# Substitutions in a minibinder against CcmA

A phenylalanine on a strand near the start of the target chain lay at the heart of the binding site, flanked in sequence by a serine and an aspartate. The target was the heme ABC exporter ATP-binding protein CcmA from Sphingomonas, and the starting design was a 77-residue minibinder. Nothing was measured experimentally, and all structures and effects on binding were computed.

Target sequence: MLFSGVSFDLQSGDAAVVTGPNGVGKSSLIRIAASLLAPFEGSVTCDTAQALLTEASALDPDRTLIAALRFWAALDDKPVANTRIARALSALDLNALADIPVRLLSTGQRRRASIARVAASGAPVWLLDEPANGLDTVSIARLETLIAEHRATGGIALVATHLPLAIPHAQEIAL

Starting design: MTEAEIRALVERAFPPGTVVEYIQFFEEDGVPYAFVIVTETLPDGGPRLLGKIVDVTDSDDPDNREEIVDRLRRLLQ

In the starting model, binder strand 3 ran alongside this target strand. Binder residues P47, L49, G51 and I53 formed backbone hydrogen bonds with target S12, L10, F8 and V6, respectively. Binder strands 1 and 2 covered a neighbouring surface that included target F3, I32, A33 and L36. Each trial applied one or more substitutions to the best design so far.

## Trial 1: Y22W, Q24W, F26K

Together, Y22W, Q24W and F26K were predicted to impair binding. On binder strand 1, Y22 and Q24 had both hydrogen-bonded to target S35, while F26 lay against target F3 and I32. The variant could not be placed with confidence. Two bulky indoles may have crowded the surface, or lysine may have been a poor partner for the nonpolar target residues.

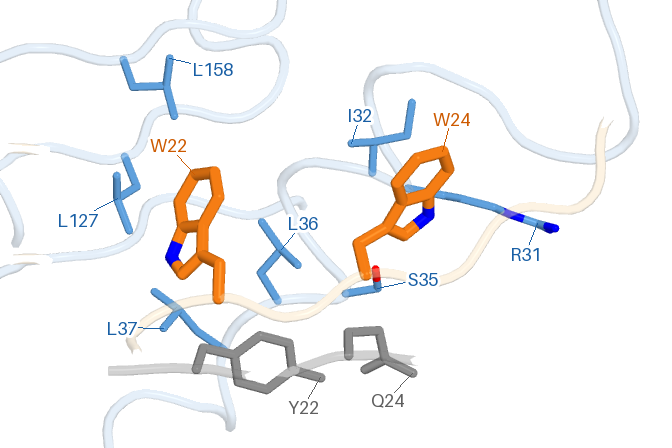
Binder substitutions Y22W and Q24W, with old side chains in gray, new ones in orange and target residues, including I32, S35 and L36, in blue. In every panel, a dashed line is a polar contact in that particular model; only those that persist from model to model count as bonds in the text.

## Trial 2: F26L, P47I, L49I, G51V

The variant carrying F26L, P47I, L49I and G51V scored below the starting design. Besides removing the ring that met target F3 and I32, it put β-branched side chains at three binder positions paired with target S12, L10 and F8. Such residues generally suit strands, so their shape at the interface was a possible problem, although no reliable pose was available to show it.

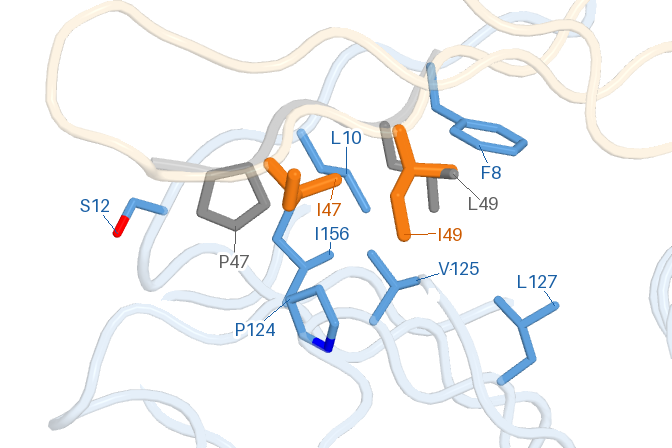
Binder L49I and P47I, laid onto the earlier pose beside target F8, L10, P124 and I156.

## Trial 3: G51A

G51A alone was predicted to be damaging. Binder G51 had shared a backbone hydrogen bond with target F8, and the placement of the alanine variant was uncertain. Alanine can form the same bond, which suggested that its methyl group lacked room beside F8. The larger valine in trial 2 was consistent with that reading.

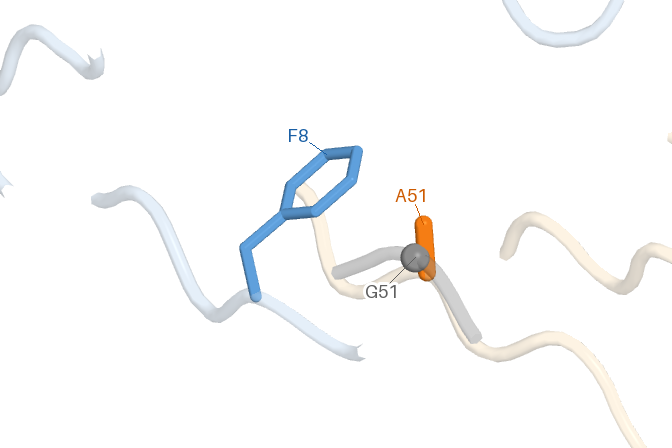
Binder G51A beside target F8.

## Trial 4: E21Q, L49I, I53L, L75F

Predicted affinity was lower with E21Q, L49I, I53L and L75F. Neutralising binder E21 might have eased repulsion from target D47. However, the other changes reshaped L49, next to target F8 and I156, and I53, next to target F3 and V6, and enlarged L75, a helix 2 residue that had only grazed the target strand. No dependable pose emerged, and the effects could not be separated.

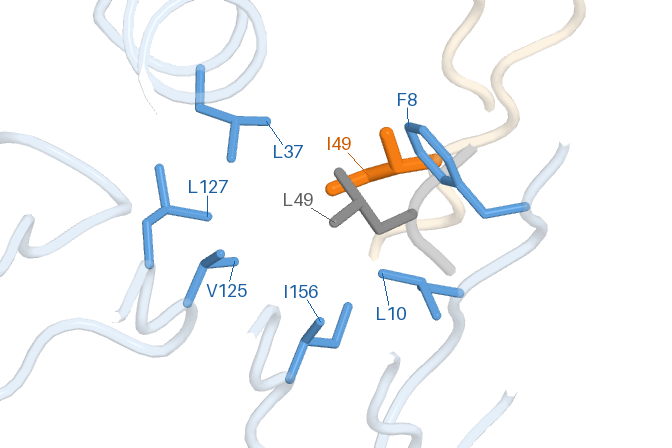
Binder L49I with target F8, L10, V125 and I156.

## Trial 5: R7P, P47L, L49S

R7P, P47L and L49S were predicted to impair binding severely. Binder P47 had rested against target P124 and I156, and L49 against target F8 and I156, a nonpolar patch ill suited to a small polar serine. Binder R7 had no persistent target contact, but proline there could have disrupted helix 1. Any of these changes might explain why the variant found no convincing position.

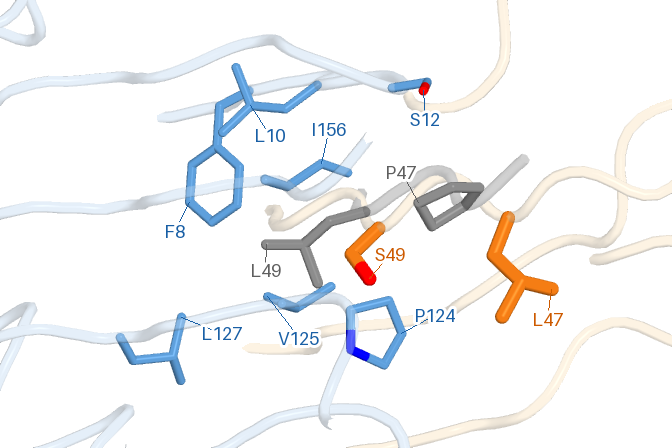
Binder L49S and P47L, superimposed on the earlier pose near target F8, P124 and I156.

## Trial 6: L49Y

With L49Y, the modelled interface deteriorated. The binder leucine had combined a backbone bond to target L10 with nonpolar contacts to F8 and I156, whereas the contacts of tyrosine could not be established. A longer, rigid side chain ending in a hydroxyl probably fitted this patch less well.

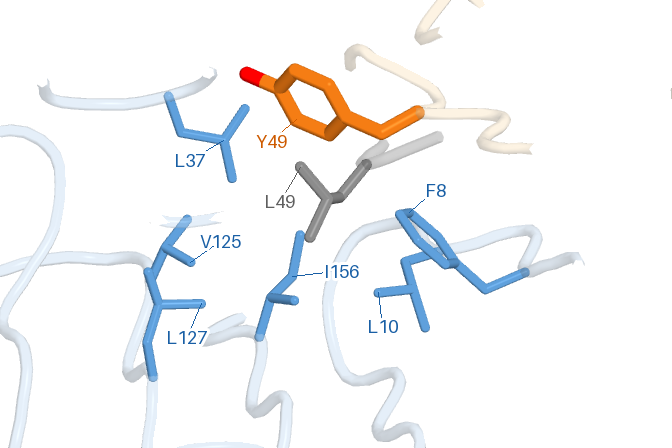
Binder L49Y among target F8, L10, L127 and I156.

## Trial 7: P47H

The single substitution P47H scored below the starting design. Binder P47 had occupied one end of the strand pairing, bonded to target S12 with its ring against P124 and I156. The new binding mode was unresolved. Histidine may have sacrificed both a compact nonpolar contact and the backbone restraint that proline provides.

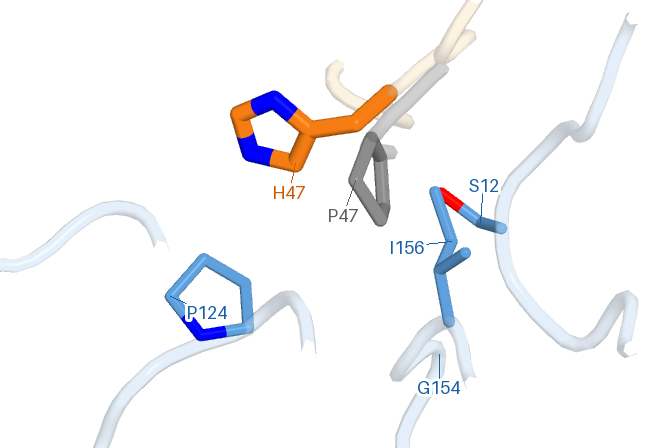
Binder P47H near target S12, P124, G154 and I156.

## Trial 8: R48P

R48P was predicted to be highly damaging. Binder R48 had formed a salt bridge with target D9 and touched Q11, and the variant had no trustworthy pose. Proline lacks both the positive charge and a backbone amide hydrogen, so it probably distorted strand 3 between two paired positions as well as removing the salt bridge.

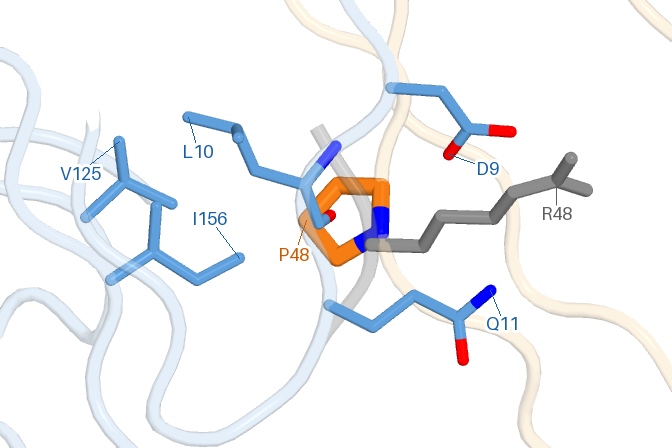
Binder R48P, overlaid on the earlier pose beside target D9, L10 and Q11.

## Trial 9: G46R, L49P, K52A, I53L

The combination of G46R, L49P, K52A and I53L gave much lower predicted affinity. Binder G46 had made no stable contact, K52 had lain against target S7, and I53 against target F3 and V6. The new contacts were indeterminate. L49P was a plausible cause, since proline could interrupt backbone pairing with target L10, but it was not tested alone.

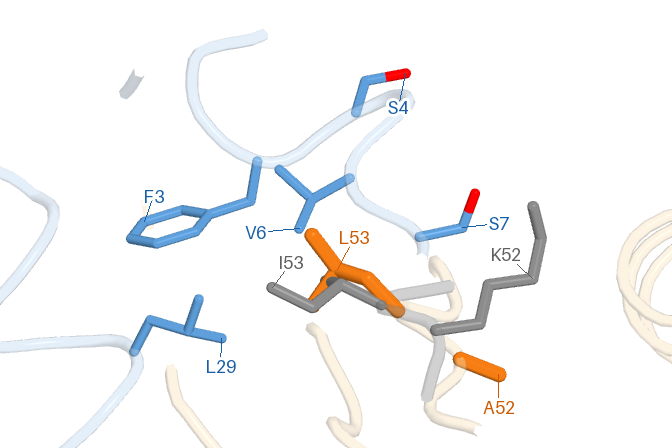
Binder I53L and K52A, placed on the earlier pose with target F3, V6 and S7.

## Trial 10: F26E, I37H, L75I

With F26E, I37H and L75I, the design scored far below the start. Glutamate put a charge where binder F26 had met target F3 and I32, and histidine added polarity where I37, on strand 2, had met target A33 and L36. Binder L75 had been peripheral. The cost of burying polar groups was a reasonable explanation, though the complex was too uncertain to confirm it.

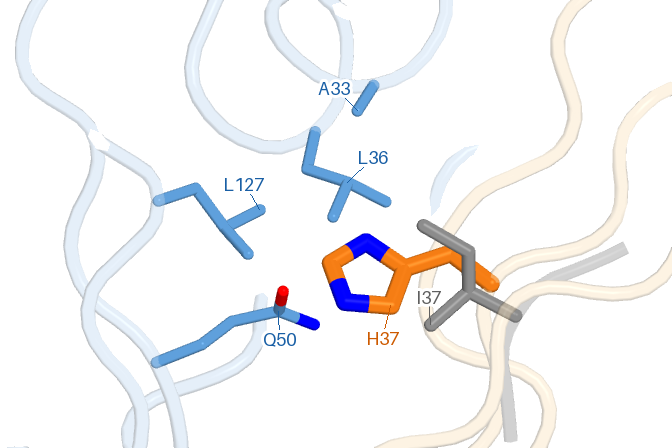
Binder I37H, mapped onto the earlier pose near target A33, L36, Q50 and L127.

## Trial 11: Y22L

Y22L was predicted to improve binding and was carried forward. The binder tyrosine had hydrogen-bonded to target S35 and touched L36. Leucine instead contacted target A33, and binder I37 gained a contact with target F8. A smaller aliphatic residue may have let the sheet settle more favourably, outweighing the lost hydrogen bond. That inference also fitted the lower-scoring variant with tryptophan here in trial 1.

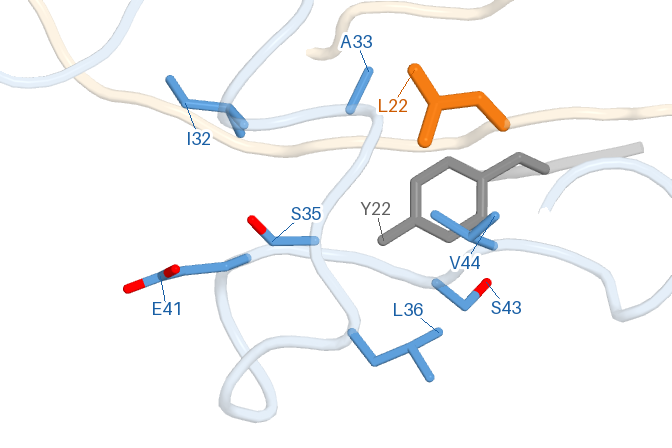
Binder Y22L beside target I32, A33, S35 and L36.

## Trial 12: E28D, L50I, I53L

Adding E28D, L50I and I53L to the Y22L design made the modelled interface deteriorate sharply. Binder D28 still touched target F3, and I50 still touched target D9. Binder L53 kept its contacts with target F3 and V6, including the backbone bond, but no longer reached L29. These small differences did not readily account for so large a decline.

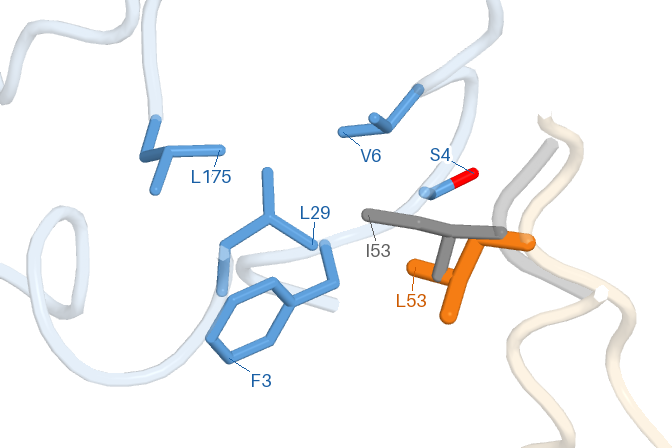
Binder I53L with target F3, V6 and L29.

## Trial 13: Y33L, P47A, L49F

Y33L, P47A and L49F left predicted affinity far lower than that of the Y22L design. In that design, binder Y33 had met target F3, P47 had met target S12, P124 and I156, and L49 had nestled among target F8, L10, V125, I156 and L158. The variant could not be reliably positioned. Phenylalanine may have overfilled the pocket, while the other substitutions may have reduced nonpolar contact.

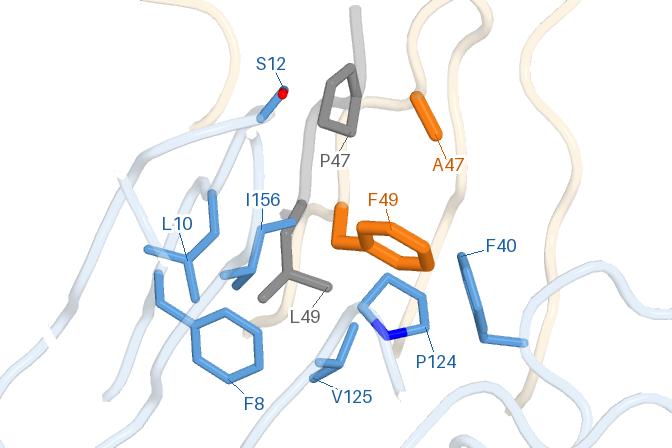
Binder L49F and P47A near target F8, L10, P124 and I156.

## Trial 14: E21L, L42Q, R71E

The set E21L, L42Q and R71E scored above the Y22L design, and all three were retained. Binder E21, by then hydrogen-bonded to target T48, became a leucine lying against target Q50. On binder strand 2, Q42 replaced a simple contact with target Q11 by a hydrogen bond, a natural pairing for an amide side chain. Position 71, in helix 2, had no lasting contact before or after. The pose also shifted, and no single substitution could be credited.

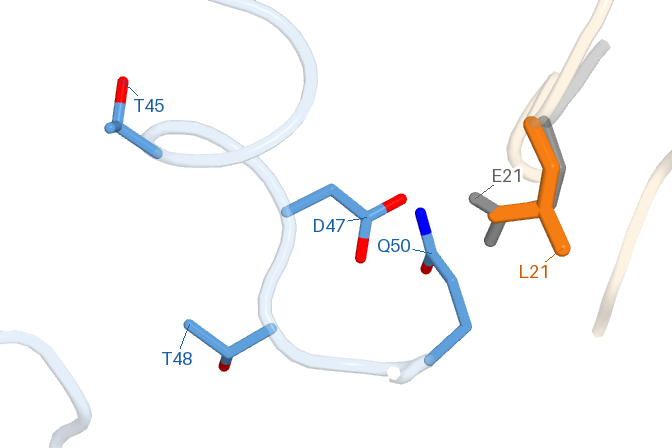
Binder E21L beside target D47, T48 and Q50.

## Trial 15: I6L, I23L, P32D, E40I

I6L, I23L, P32D and E40I were jointly predicted to be advantageous and joined the best design so far. None of these binder positions, spread over helix 1 and strands 1 and 2, consistently touched the target in either form, so direct contacts did not explain the gain. The pose moved again, perhaps because changes within the binder altered how its sheet was presented.

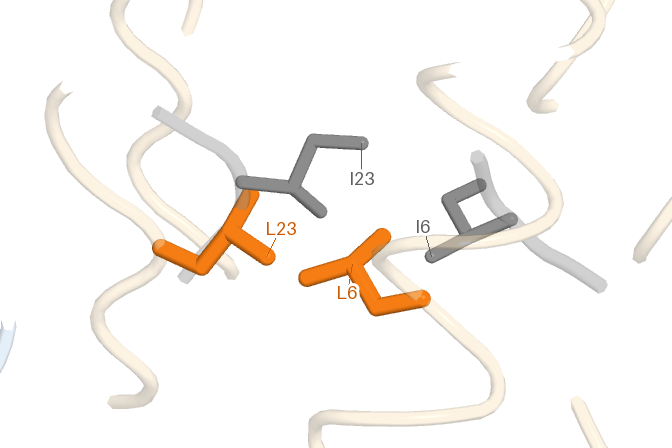
Binder I23L and I6L, with no target residue close enough to be drawn.

## Trial 16: F35L

F35L was predicted to be tolerated, scoring about level with the best design so far, and was not adopted. On binder strand 2, F35 had contacted target F8, whereas leucine met target L29 in a shifted pose. One hydrophobic contact apparently compensated for the other.

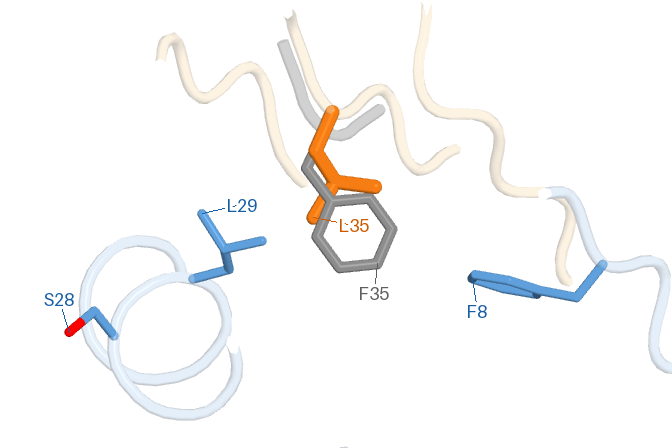
Binder F35L with target F8, S28 and L29.

## Trial 17: F26S, R48K, V54K

F26S, R48K and V54K were predicted to impair binding greatly. Binder S26 lost the contact with target F3, and two other contacts disappeared: binder E28 with target F3, and binder I37 with target F8. K48 preserved the salt bridge to target D9, and position 54 remained without a regular partner. The pattern pointed to the loss of the F26 ring, although effects of the two lysines could not be excluded.

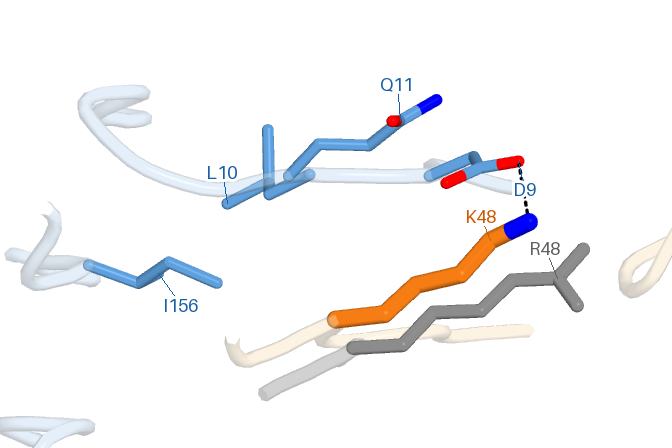
Binder R48K beside target D9, L10 and Q11.

## The final design

The best design overall came from trial 15 and scored far above the start, with a confidently predicted interface. It carried I6L, E21L, Y22L, I23L, P32D, E40I, L42Q and R71E.

Final sequence: MTEAELRALVERAFPPGTVVLLLQFFEEDGVDYAFVIVTITQPDGGPRLLGKIVDVTDSDDPDNREEIVDELRRLLQ

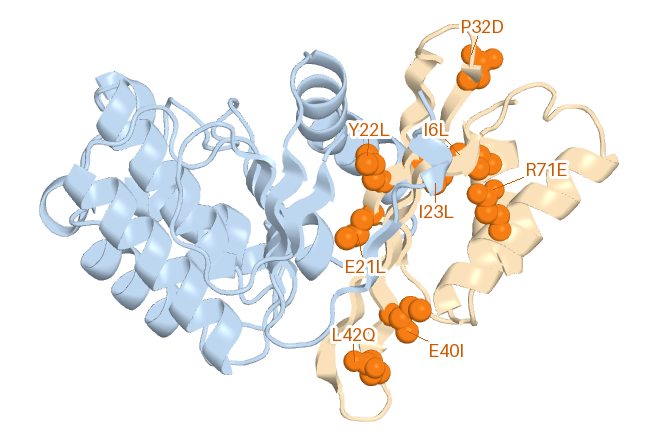
The final complex, with the target in pale blue, the binder in pale orange and side chains that differ from the start as orange spheres.

## What this target wants from a binder

The predictions favoured a strand paired with the target backbone from V6 to S12, and binder strand 3 came through unchanged. Single substitutions supported proline at binder position 47, against target P124 and I156, leucine at 49, in the pocket lined by target F8, L10, V125, I156 and L158, and glycine at 51, opposite target F8. Arginine at 48 supplied a positive partner for target D9. Isoleucine remained at 53, against target F3 and V6, and every variant with leucine there scored lower, though always alongside other changes.

Beside this strand, the models favoured a largely nonpolar sheet. Binder F26 and Y33, with E28, covered target F3, while F35 and I37 met target F8, and leucine was tolerated at 35. Leucine was preferred to tyrosine at 22, where it finally lay against target I32. Binder L21, finally against target L127, and Q42, hydrogen-bonded to target Q11, were supported only as part of a group.

The predictions argued against new prolines within the paired strand, an added side chain at 51, and aromatic or polar replacements at 49. On the less direct evidence of combined substitutions, they also disfavoured polar or charged residues at 26 and 37, where the binder covered the target's hydrophobic surface.